# Mutating a nanobody against a Corynebacterium DUF4265 protein

A tyrosine on a helix is the only aromatic residue at this site on the DUF4265 domain-containing protein of Corynebacterium nuruki. The rest of the site runs across strands and loops, and the binder is a 121-residue nanobody. All structures and binding outcomes here come from computation, with none measured by experiment.

Target: MQNSGHDSTATTVTVPVDGIPGVGSETLAASCLGGARFVVRSVPCAATDVALGDIVECVTVDGRPHLDRVLVRGGGSTLRIAVEDDDPLVYRRIVEGLTAAGCAVEAVGARMLAVGVPADAPREGLDLLVDQWREGGSVLVAPGYTHPGTTGK

Starting nanobody: QVQLQESGGGLEQPGGSLRLSCATSGVIVSDANVGWYRQAPGKQRELVATFLRPGSALYADFVEGRFTISRDNAKNTVYLQMNGLRPEDTAVYYCHARRGSVYDPESYTYWGQGTQVTVSS

Folding the sequences together gives this model.
Amino acid sequence: MQNSGHDSTATTVTVPVDGIPGVGSETLAASCLGGARFVVRSVPCAATDVALGDIVECVTVDGRPHLDRVLVRGGGSTLRIAVEDDDPLVYRRIVEGLTAAGCAVEAVGARMLAVGVPADAPREGLDLLVDQWREGGSVLVAPGYTHPGTTGK
Amino acid sequence: QVQLQESGGGLEQPGGSLRLSCATSGVIVSDANVGWYRQAPGKQRELVATFLRPGSALYADFVEGRFTISRDNAKNTVYLQMNGLRPEDTAVYYCHARRGSVYDPESYTYWGQGTQVTVSS
Repeated sequence: MQNSGHDSTATTVTVPVDGIPGVGSETLAASCLGGARFVVRSVPCAATDVALGDIVECVTVDGRPHLDRVLVRGGGSTLRIAVEDDDPLVYRRIVEGLTAAGCAVEAVGARMLAVGVPADAPREGLDLLVDQWREGGSVLVAPGYTHPGTTGK
Repeated sequence: QVQLQESGGGLEQPGGSLRLSCATSGVIVSDANVGWYRQAPGKQRELVATFLRPGSALYADFVEGRFTISRDNAKNTVYLQMNGLRPEDTAVYYCHARRGSVYDPESYTYWGQGTQVTVSS
């Protein structure tokens, strides 16, 4: 059977946003796992308590799923990066560096990036690179969800 | 050439509903950040709701679940369903589009002409 409705498992989950002036909620792409459980399939651009790849439990509000709690952490983290340098080559190098480190990168507005950092990212190298950009004035960095990691291992 | 054409504004009673439409050309709505801002007299233009790429959206805090952004990719049109209207929602509502890829940040920002929404008390 050819499927014209292949979106049947694709949906969105609404997540409240705290701490960003003027923004109250964000919808994230999600896949339904059955019941009230969903996998987050997009990088949160504003939400700070959930990450790409997390499994969440939702409640229905006005016919739409709303995040109630995170059931299983996928191990990912989120960074929010504002690119301050107006040189388009600098911007491109930043995106390429994050992508080469295995991050999921989504543009938000003109020069804002939502960055999904996978659990297996080369964190020492990635952190140094981000620090160099920040200290050089090329970016401002705000964390989203930061997965607890084991340092020194 | 990008063109954004809003429609659907008008006068409503408190608690009423309106559906705004933004017909777009020169940009594909599924490939761009397309959404809605509003401006009341004497105030700054502020976000109402916008799609983010891909498949996610942001909503302003004052929306409080009353508005829903949606799109019809076949018609290249973005909608704002406005329920539970309040006098504070009185403003000119502007369609807004930004196109560009994550690898090419040259951002072209486009605005529609606006459509007036008036909620009487």

Numbering is sequential along each chain, without an antibody numbering scheme. Mutations are always in the nanobody, and each candidate is built on and compared with the running best, initially the starting sequence.

1. Arg53Leu/Ala57Lys/Tyr59Asn alters CDR2. Arg53 grazes target Glu106, while Ala57 and Tyr59 pair backbone to backbone with the target strand at Gly24, Ser25 and Thr27, and Tyr59 also rests on that threonine. Computed binding goes down sharply. No reliable pose emerges, so disturbed strand pairing is only a possible cause.

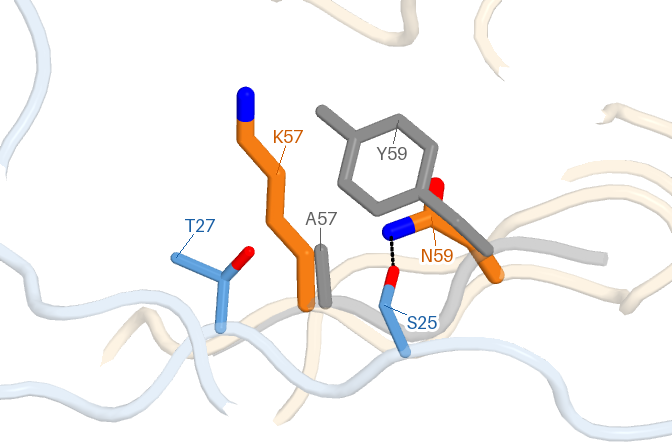
Tyr59Asn and Ala57Lys near target Ser25 and Thr27, with old side chains gray, new ones orange and target residues blue. Here and below, any dashes link polar atoms that lie close in one sampled model; only those that persist from model to model count as bonds in the text.

2. Leu58Val/Tyr59Ser/Tyr103Asp replaces side chains lying against target Glu26, Thr27 and Val95, respectively. The result is a predicted loss. The pose shifts, and Val58 touches target Val23 and Glu26. Ser59 keeps its backbone bonds but leaves target Thr27, and Asp103 has no lasting partner. Reduced nonpolar contact may be responsible.

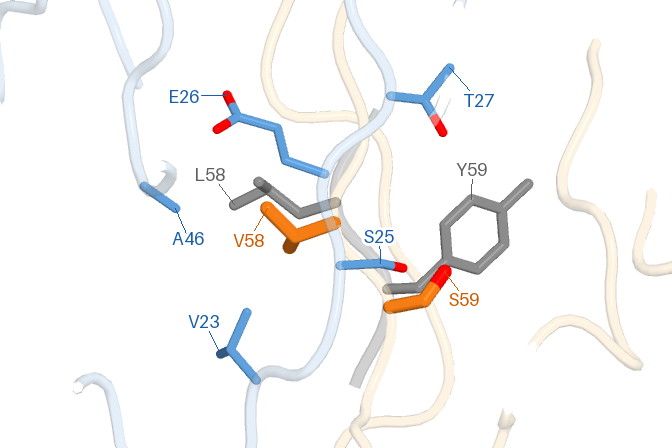
Tyr59Ser and Leu58Val beside target Val23, Ser25, Glu26, Thr27 and Ala46.

3. Thr109Glu changes a CDR3 residue with no stable target contact. Computed binding is essentially unchanged, and the mutation is not kept. Glu109 also finds no partner, which probably explains why its charge matters little.

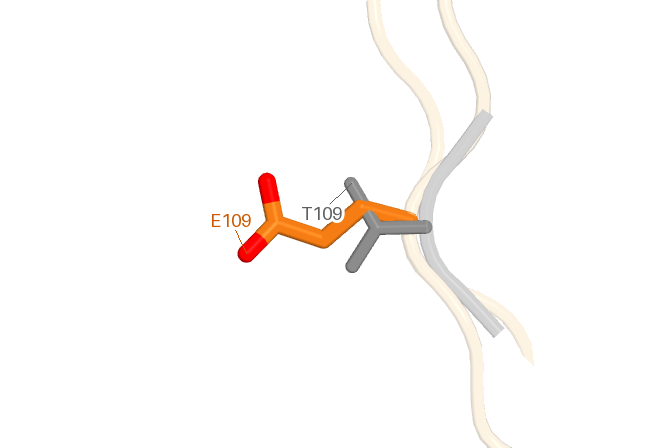
Thr109Glu, overlaid on the new pose, with no target residue near enough to draw.

4. Leu58Val/Val102Ala shortens two side chains. Leu58 lies on target Glu26, and Val102 contacts target Val95 and Ala107, with a backbone hydrogen bond to target Tyr91. This candidate is expected to be a weaker binder. Val58 keeps its contact in a shifted pose, but Ala102 loses all of its own, suggesting that alanine is too small here.

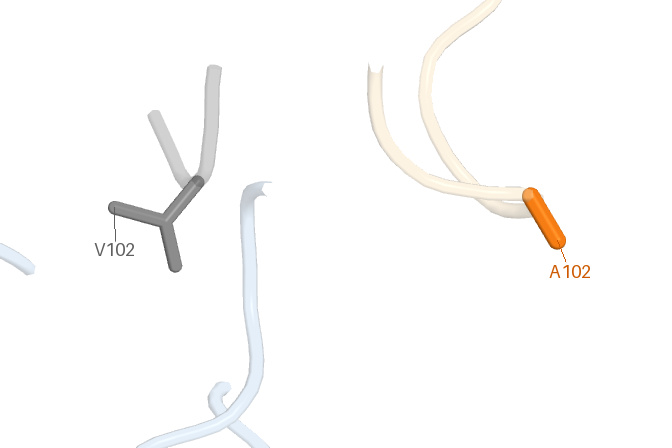
Val102Ala, overlaid on the new pose, with no target residue within drawing range.

5. Leu58Glu/Pro105Leu changes the residues touching target Glu26 and Tyr91, respectively. A large predicted loss follows. The complex cannot be modelled with confidence. Two neighboring glutamates could repel each other, though the bulkier Leu105 may also contribute.

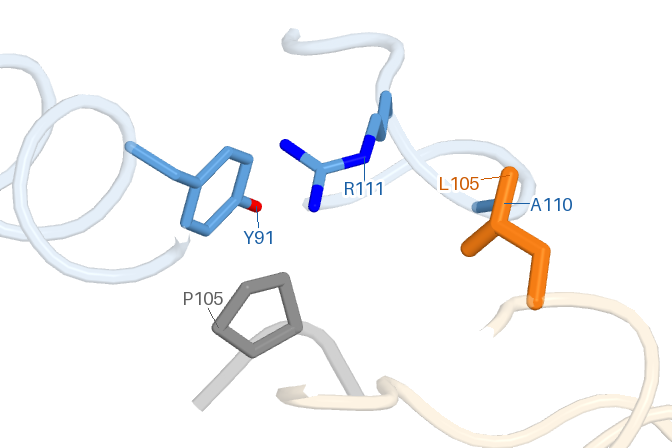
Pro105Leu, placed on the earlier pose, near target Tyr91, Ala110 and Arg111.

6. Gly100Val adds a side chain at a CDR3 position that has no steady contact. Computed binding goes up, making this the running best. Val100 settles on target Ala107 and Gly109, whose small size leaves room for it. Nanobody Asn33 and Ser101 gain hydrogen bonds to target Val108 and Tyr91, and Pro105 reaches target Pro88. Valine probably both fills a gap and steadies the loop.

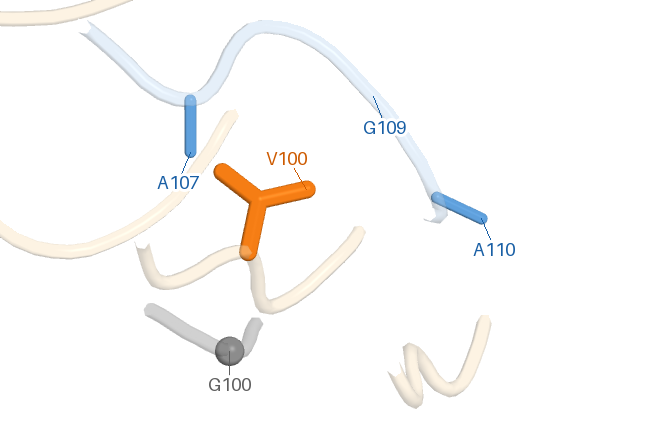
Gly100Val beside target Ala107, Gly109 and Ala110.

7. Leu52Lys/Ser107Glu puts charges in place of CDR2 Leu52, against target Cys45, and CDR3 Ser107, against target Ala110. The pair is computed to be strongly unfavorable. No dependable pose is found. Either charge could be poorly suited to its nonpolar neighbor.

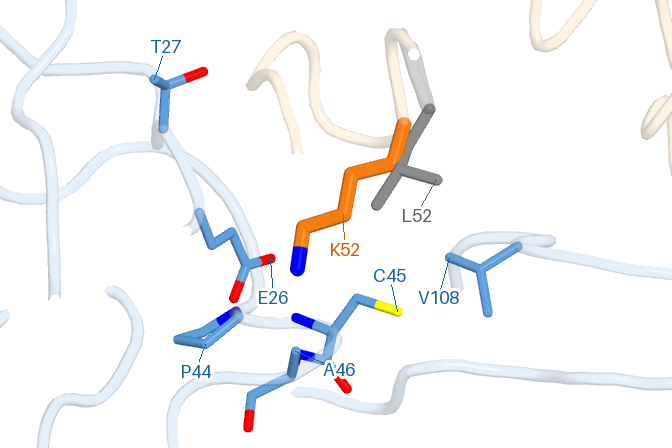
Leu52Lys, placed on the earlier pose, near target Glu26, Pro44, Cys45, Ala46 and Val108.

8. Leu52Lys alone replaces the leucine on target Cys45. Computed binding again goes down steeply, with no trustworthy pose. Lysine is therefore enough for the predicted loss, probably because burying its charge is costly. The effect of Ser107Glu remains unknown.

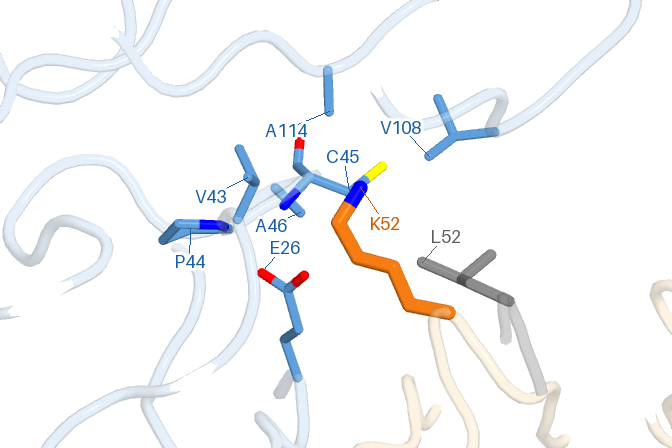
Leu52Lys, placed on the earlier pose, near target Val43, Pro44, Cys45, Ala46 and Val108.

9. Pro105Ala/Tyr108Pro removes one CDR3 proline and adds another. Pro105 touches target Pro88, Tyr91 and Arg111, while Tyr108 has no regular partner. There is a predicted gain, and both mutations enter the running best. Ala105 retains target Tyr91 and Arg111, Pro108 makes no steady contact, and nanobody Val102 picks up target Val95. A better loop shape is plausible, but neither mutation can be credited alone.

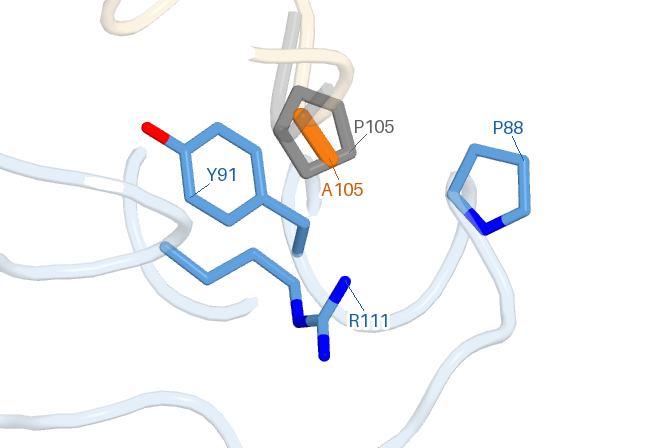
Pro105Ala beside target Pro88, Tyr91 and Arg111.

10. Asn33Phe/Val102Phe introduces two aromatic rings. CDR1 Asn33 hydrogen-bonds to the backbone of target Val108, and Val102 sits among target Val95, Val105, Glu106 and Ala107. The candidate is expected to be a much weaker binder. Phe33 trades the hydrogen bond for packing on target Val108 and Gly109, and Phe102 touches only target Tyr91. The pose moves and nanobody Val100 loses its contacts, suggesting that one or both rings are too large.

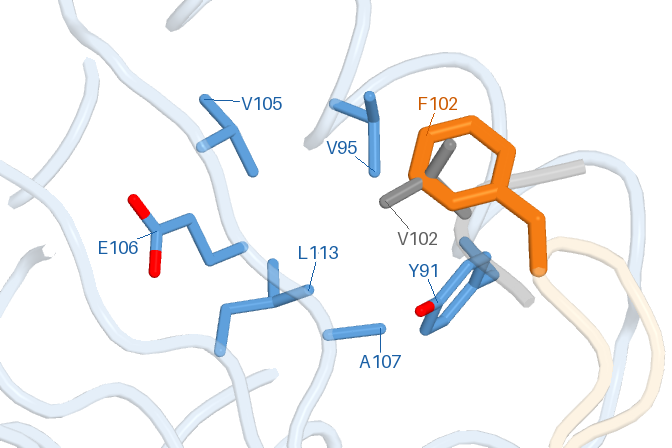
Val102Phe with target Tyr91, Val95, Val105, Glu106, Ala107 and Leu113.

11. Pro54Val/Arg98Asn changes a CDR2 contact with target Glu106 and a CDR3 contact with target Gly109. Computed binding holds about level, so the running best stays. Val54 keeps its partner, while Asn98 only brushes its own. New bonds from nanobody Ala105 and Glu106 to target Arg111 may offset lost packing.

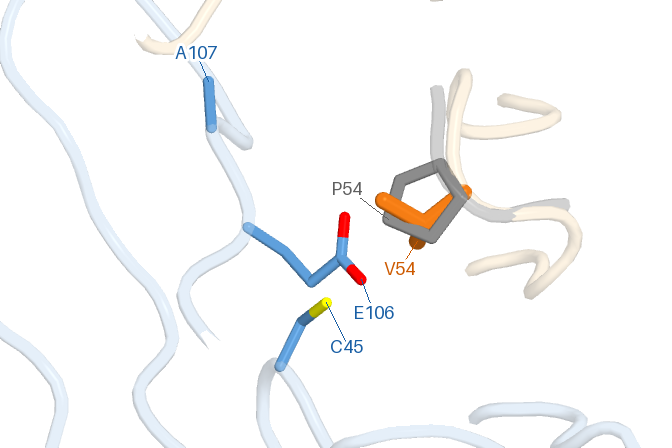
Pro54Val near target Cys45, Glu106 and Ala107.

12. Pro54Ser/Ser56Leu replaces the proline on target Glu106 and a CDR2 serine that skims target Glu26, Thr27, Leu28 and Ser42. The predicted loss is large. Leu56 lies along target Thr27, Leu28 and Ala29, but Ser54 has no steady contact. Nanobody Tyr59 and Val102 also lose target Thr27 and Glu106, so the added bulk may displace more useful packing.

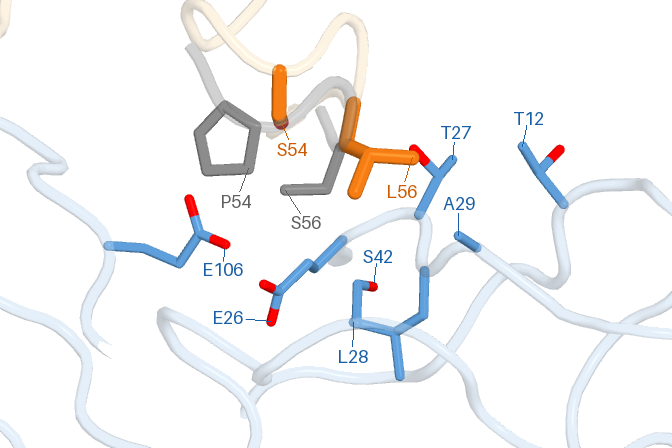
Ser56Leu and Pro54Ser near target Glu26, Thr27, Leu28, Ala29, Ser42 and Glu106.

13. Leu58Arg/Arg98Val alters the leucine on target Val23 and Glu26 and the arginine on target Gly109. This combination is computed to be highly unfavorable. No credible pose results. Arginine could in principle pair with target Glu26, but may fit poorly here, and the share due to Val98 is unknown.

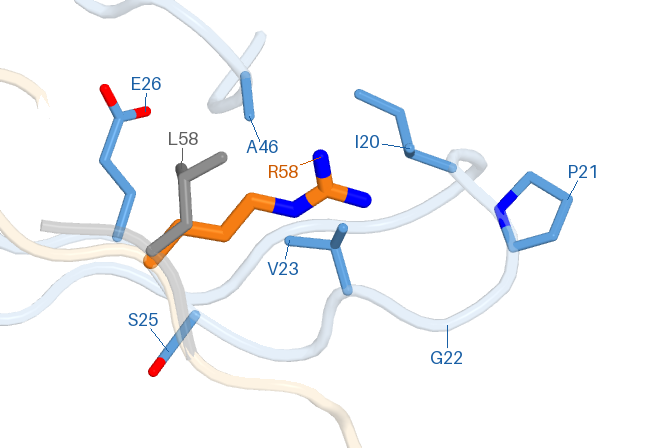
Leu58Arg, placed on the earlier pose, near target Gly22, Val23, Ser25, Glu26 and Ala46.

14. Gly55Asp/Val102Ile/Thr109Glu changes two residues without steady contacts, plus the valine among target Val95, Val105, Glu106 and Ala107. Computed binding goes up, and all three mutations join the running best. Asp55 reaches target Ala29, Ile102 keeps the same four partners, and Glu109 remains free. Since Thr109Glu was neutral earlier, the new CDR2 contact and a fuller fit at 102 are the likelier causes.

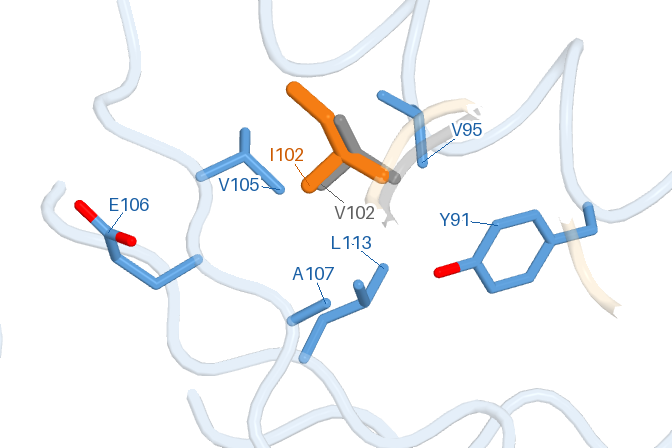
Val102Ile with target Tyr91, Val95, Val105, Glu106, Ala107 and Leu113.

15. Ala57Val/Ala105Tyr enlarges two alanines, one backbone-bonded to target Thr27 and the other resting on target Pro88 and Tyr91. A weaker binder is expected. Val57 keeps its bonds and adds packing on the threonine. Tyr105 hydrogen-bonds to the backbone of target Asp85 and Asp86 and reaches target Arg111. These extra contacts do not explain the predicted loss.

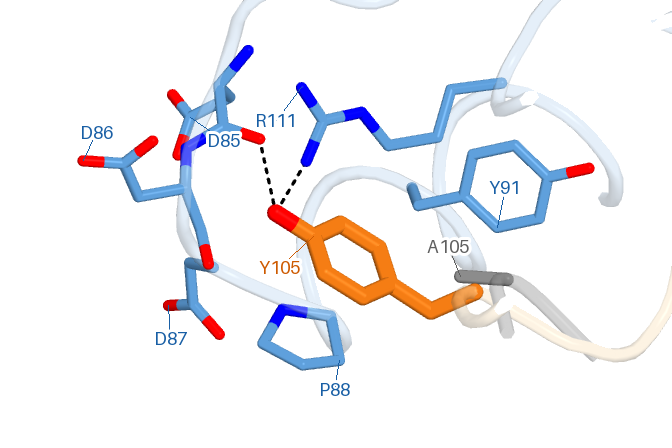
Ala105Tyr near target Asp85, Asp86, Pro88, Tyr91 and Arg111.

16. Asn33Val/Leu52Phe/Tyr59Phe changes the hydrogen-bond partner of target Val108, the leucine on target Cys45 and the strand-pairing tyrosine on target Thr27. Computed binding goes down. Phe59 preserves its contacts and Phe52 spreads onto target Glu26 and Val108, but Val33 only grazes Val108. The missing hydrogen bond is a plausible cause, as is crowding at 52.

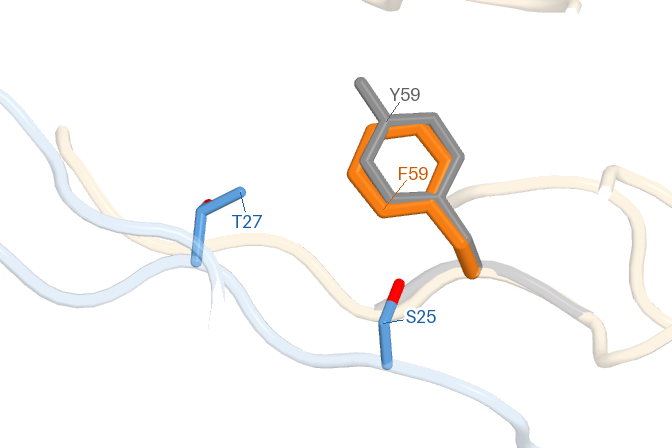
Tyr59Phe beside target Ser25 and Thr27.

17. Leu58Tyr replaces the leucine lying on target Glu26. On its own, it brings a large predicted loss. Tyr58 touches more of the target, covering Val23, Glu26, Cys45 and Ala46, so lost contact is not the explanation. The ring may fit this space less well than leucine.

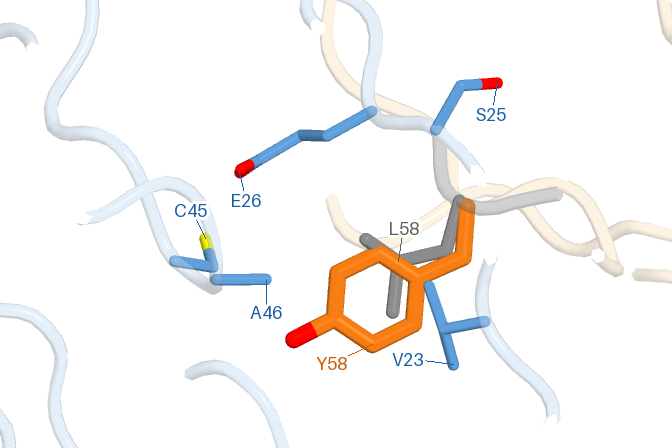
Leu58Tyr with target Val23, Ser25, Glu26, Cys45 and Ala46.

The best design overall is candidate 14, carrying Gly55Asp/Gly100Val/Val102Ile/Pro105Ala/Tyr108Pro/Thr109Glu. It is expected to be a much stronger binder than the starting nanobody, and its interface is modelled with confidence.

Final nanobody: QVQLQESGGGLEQPGGSLRLSCATSGVIVSDANVGWYRQAPGKQRELVATFLRPDSALYADFVEGRFTISRDNAKNTVYLQMNGLRPEDTAVYYCHARRVSIYDAESPEYWGQGTQVTVSS

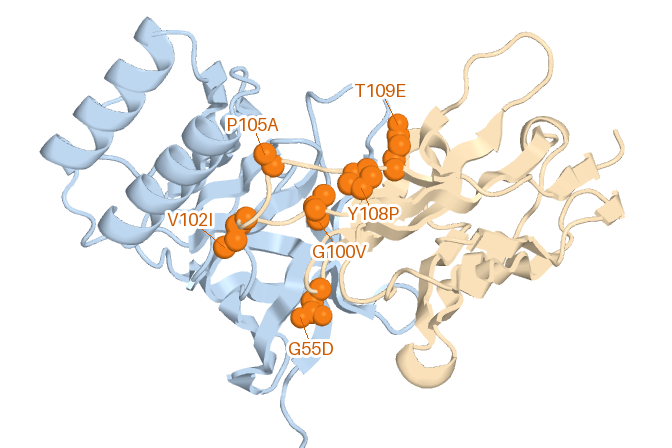
The final complex, with the target pale blue, the nanobody pale orange and side chains that differ from the start as orange spheres.

The predictions favor a binder that holds this target in two places. In CDR2, Ala57 and Tyr59 pair with the target strand from Gly24 to Thr27, extended by a backbone bond from framework Asp61 to target Gly22. Medium-sized nonpolar side chains flank this pairing: Leu52 on target Cys45 and Leu58 on target Glu26. Every candidate that changes either leucine is computed to be unfavorable, with Leu52Lys and Leu58Tyr shown to be so individually.

In CDR3, the predictions favor compact nonpolar residues. Val100 covers target Ala107 and Gly109, the only predicted gain traced to a single mutation. Valine or isoleucine at 102 fits between target Val95 and the strand at Val105 to Ala107, and a small residue at 105 suits target Pro88 and Tyr91. In CDR1, Asn33 appears worth keeping for its hydrogen bond to target Val108.

The computed results argue against lysine at 52 and tyrosine at 58 and, less directly, against charges at 58, alanine or phenylalanine at 102, and bulky residues at 105. On this target, a side chain that touches more residues often brings no predicted gain.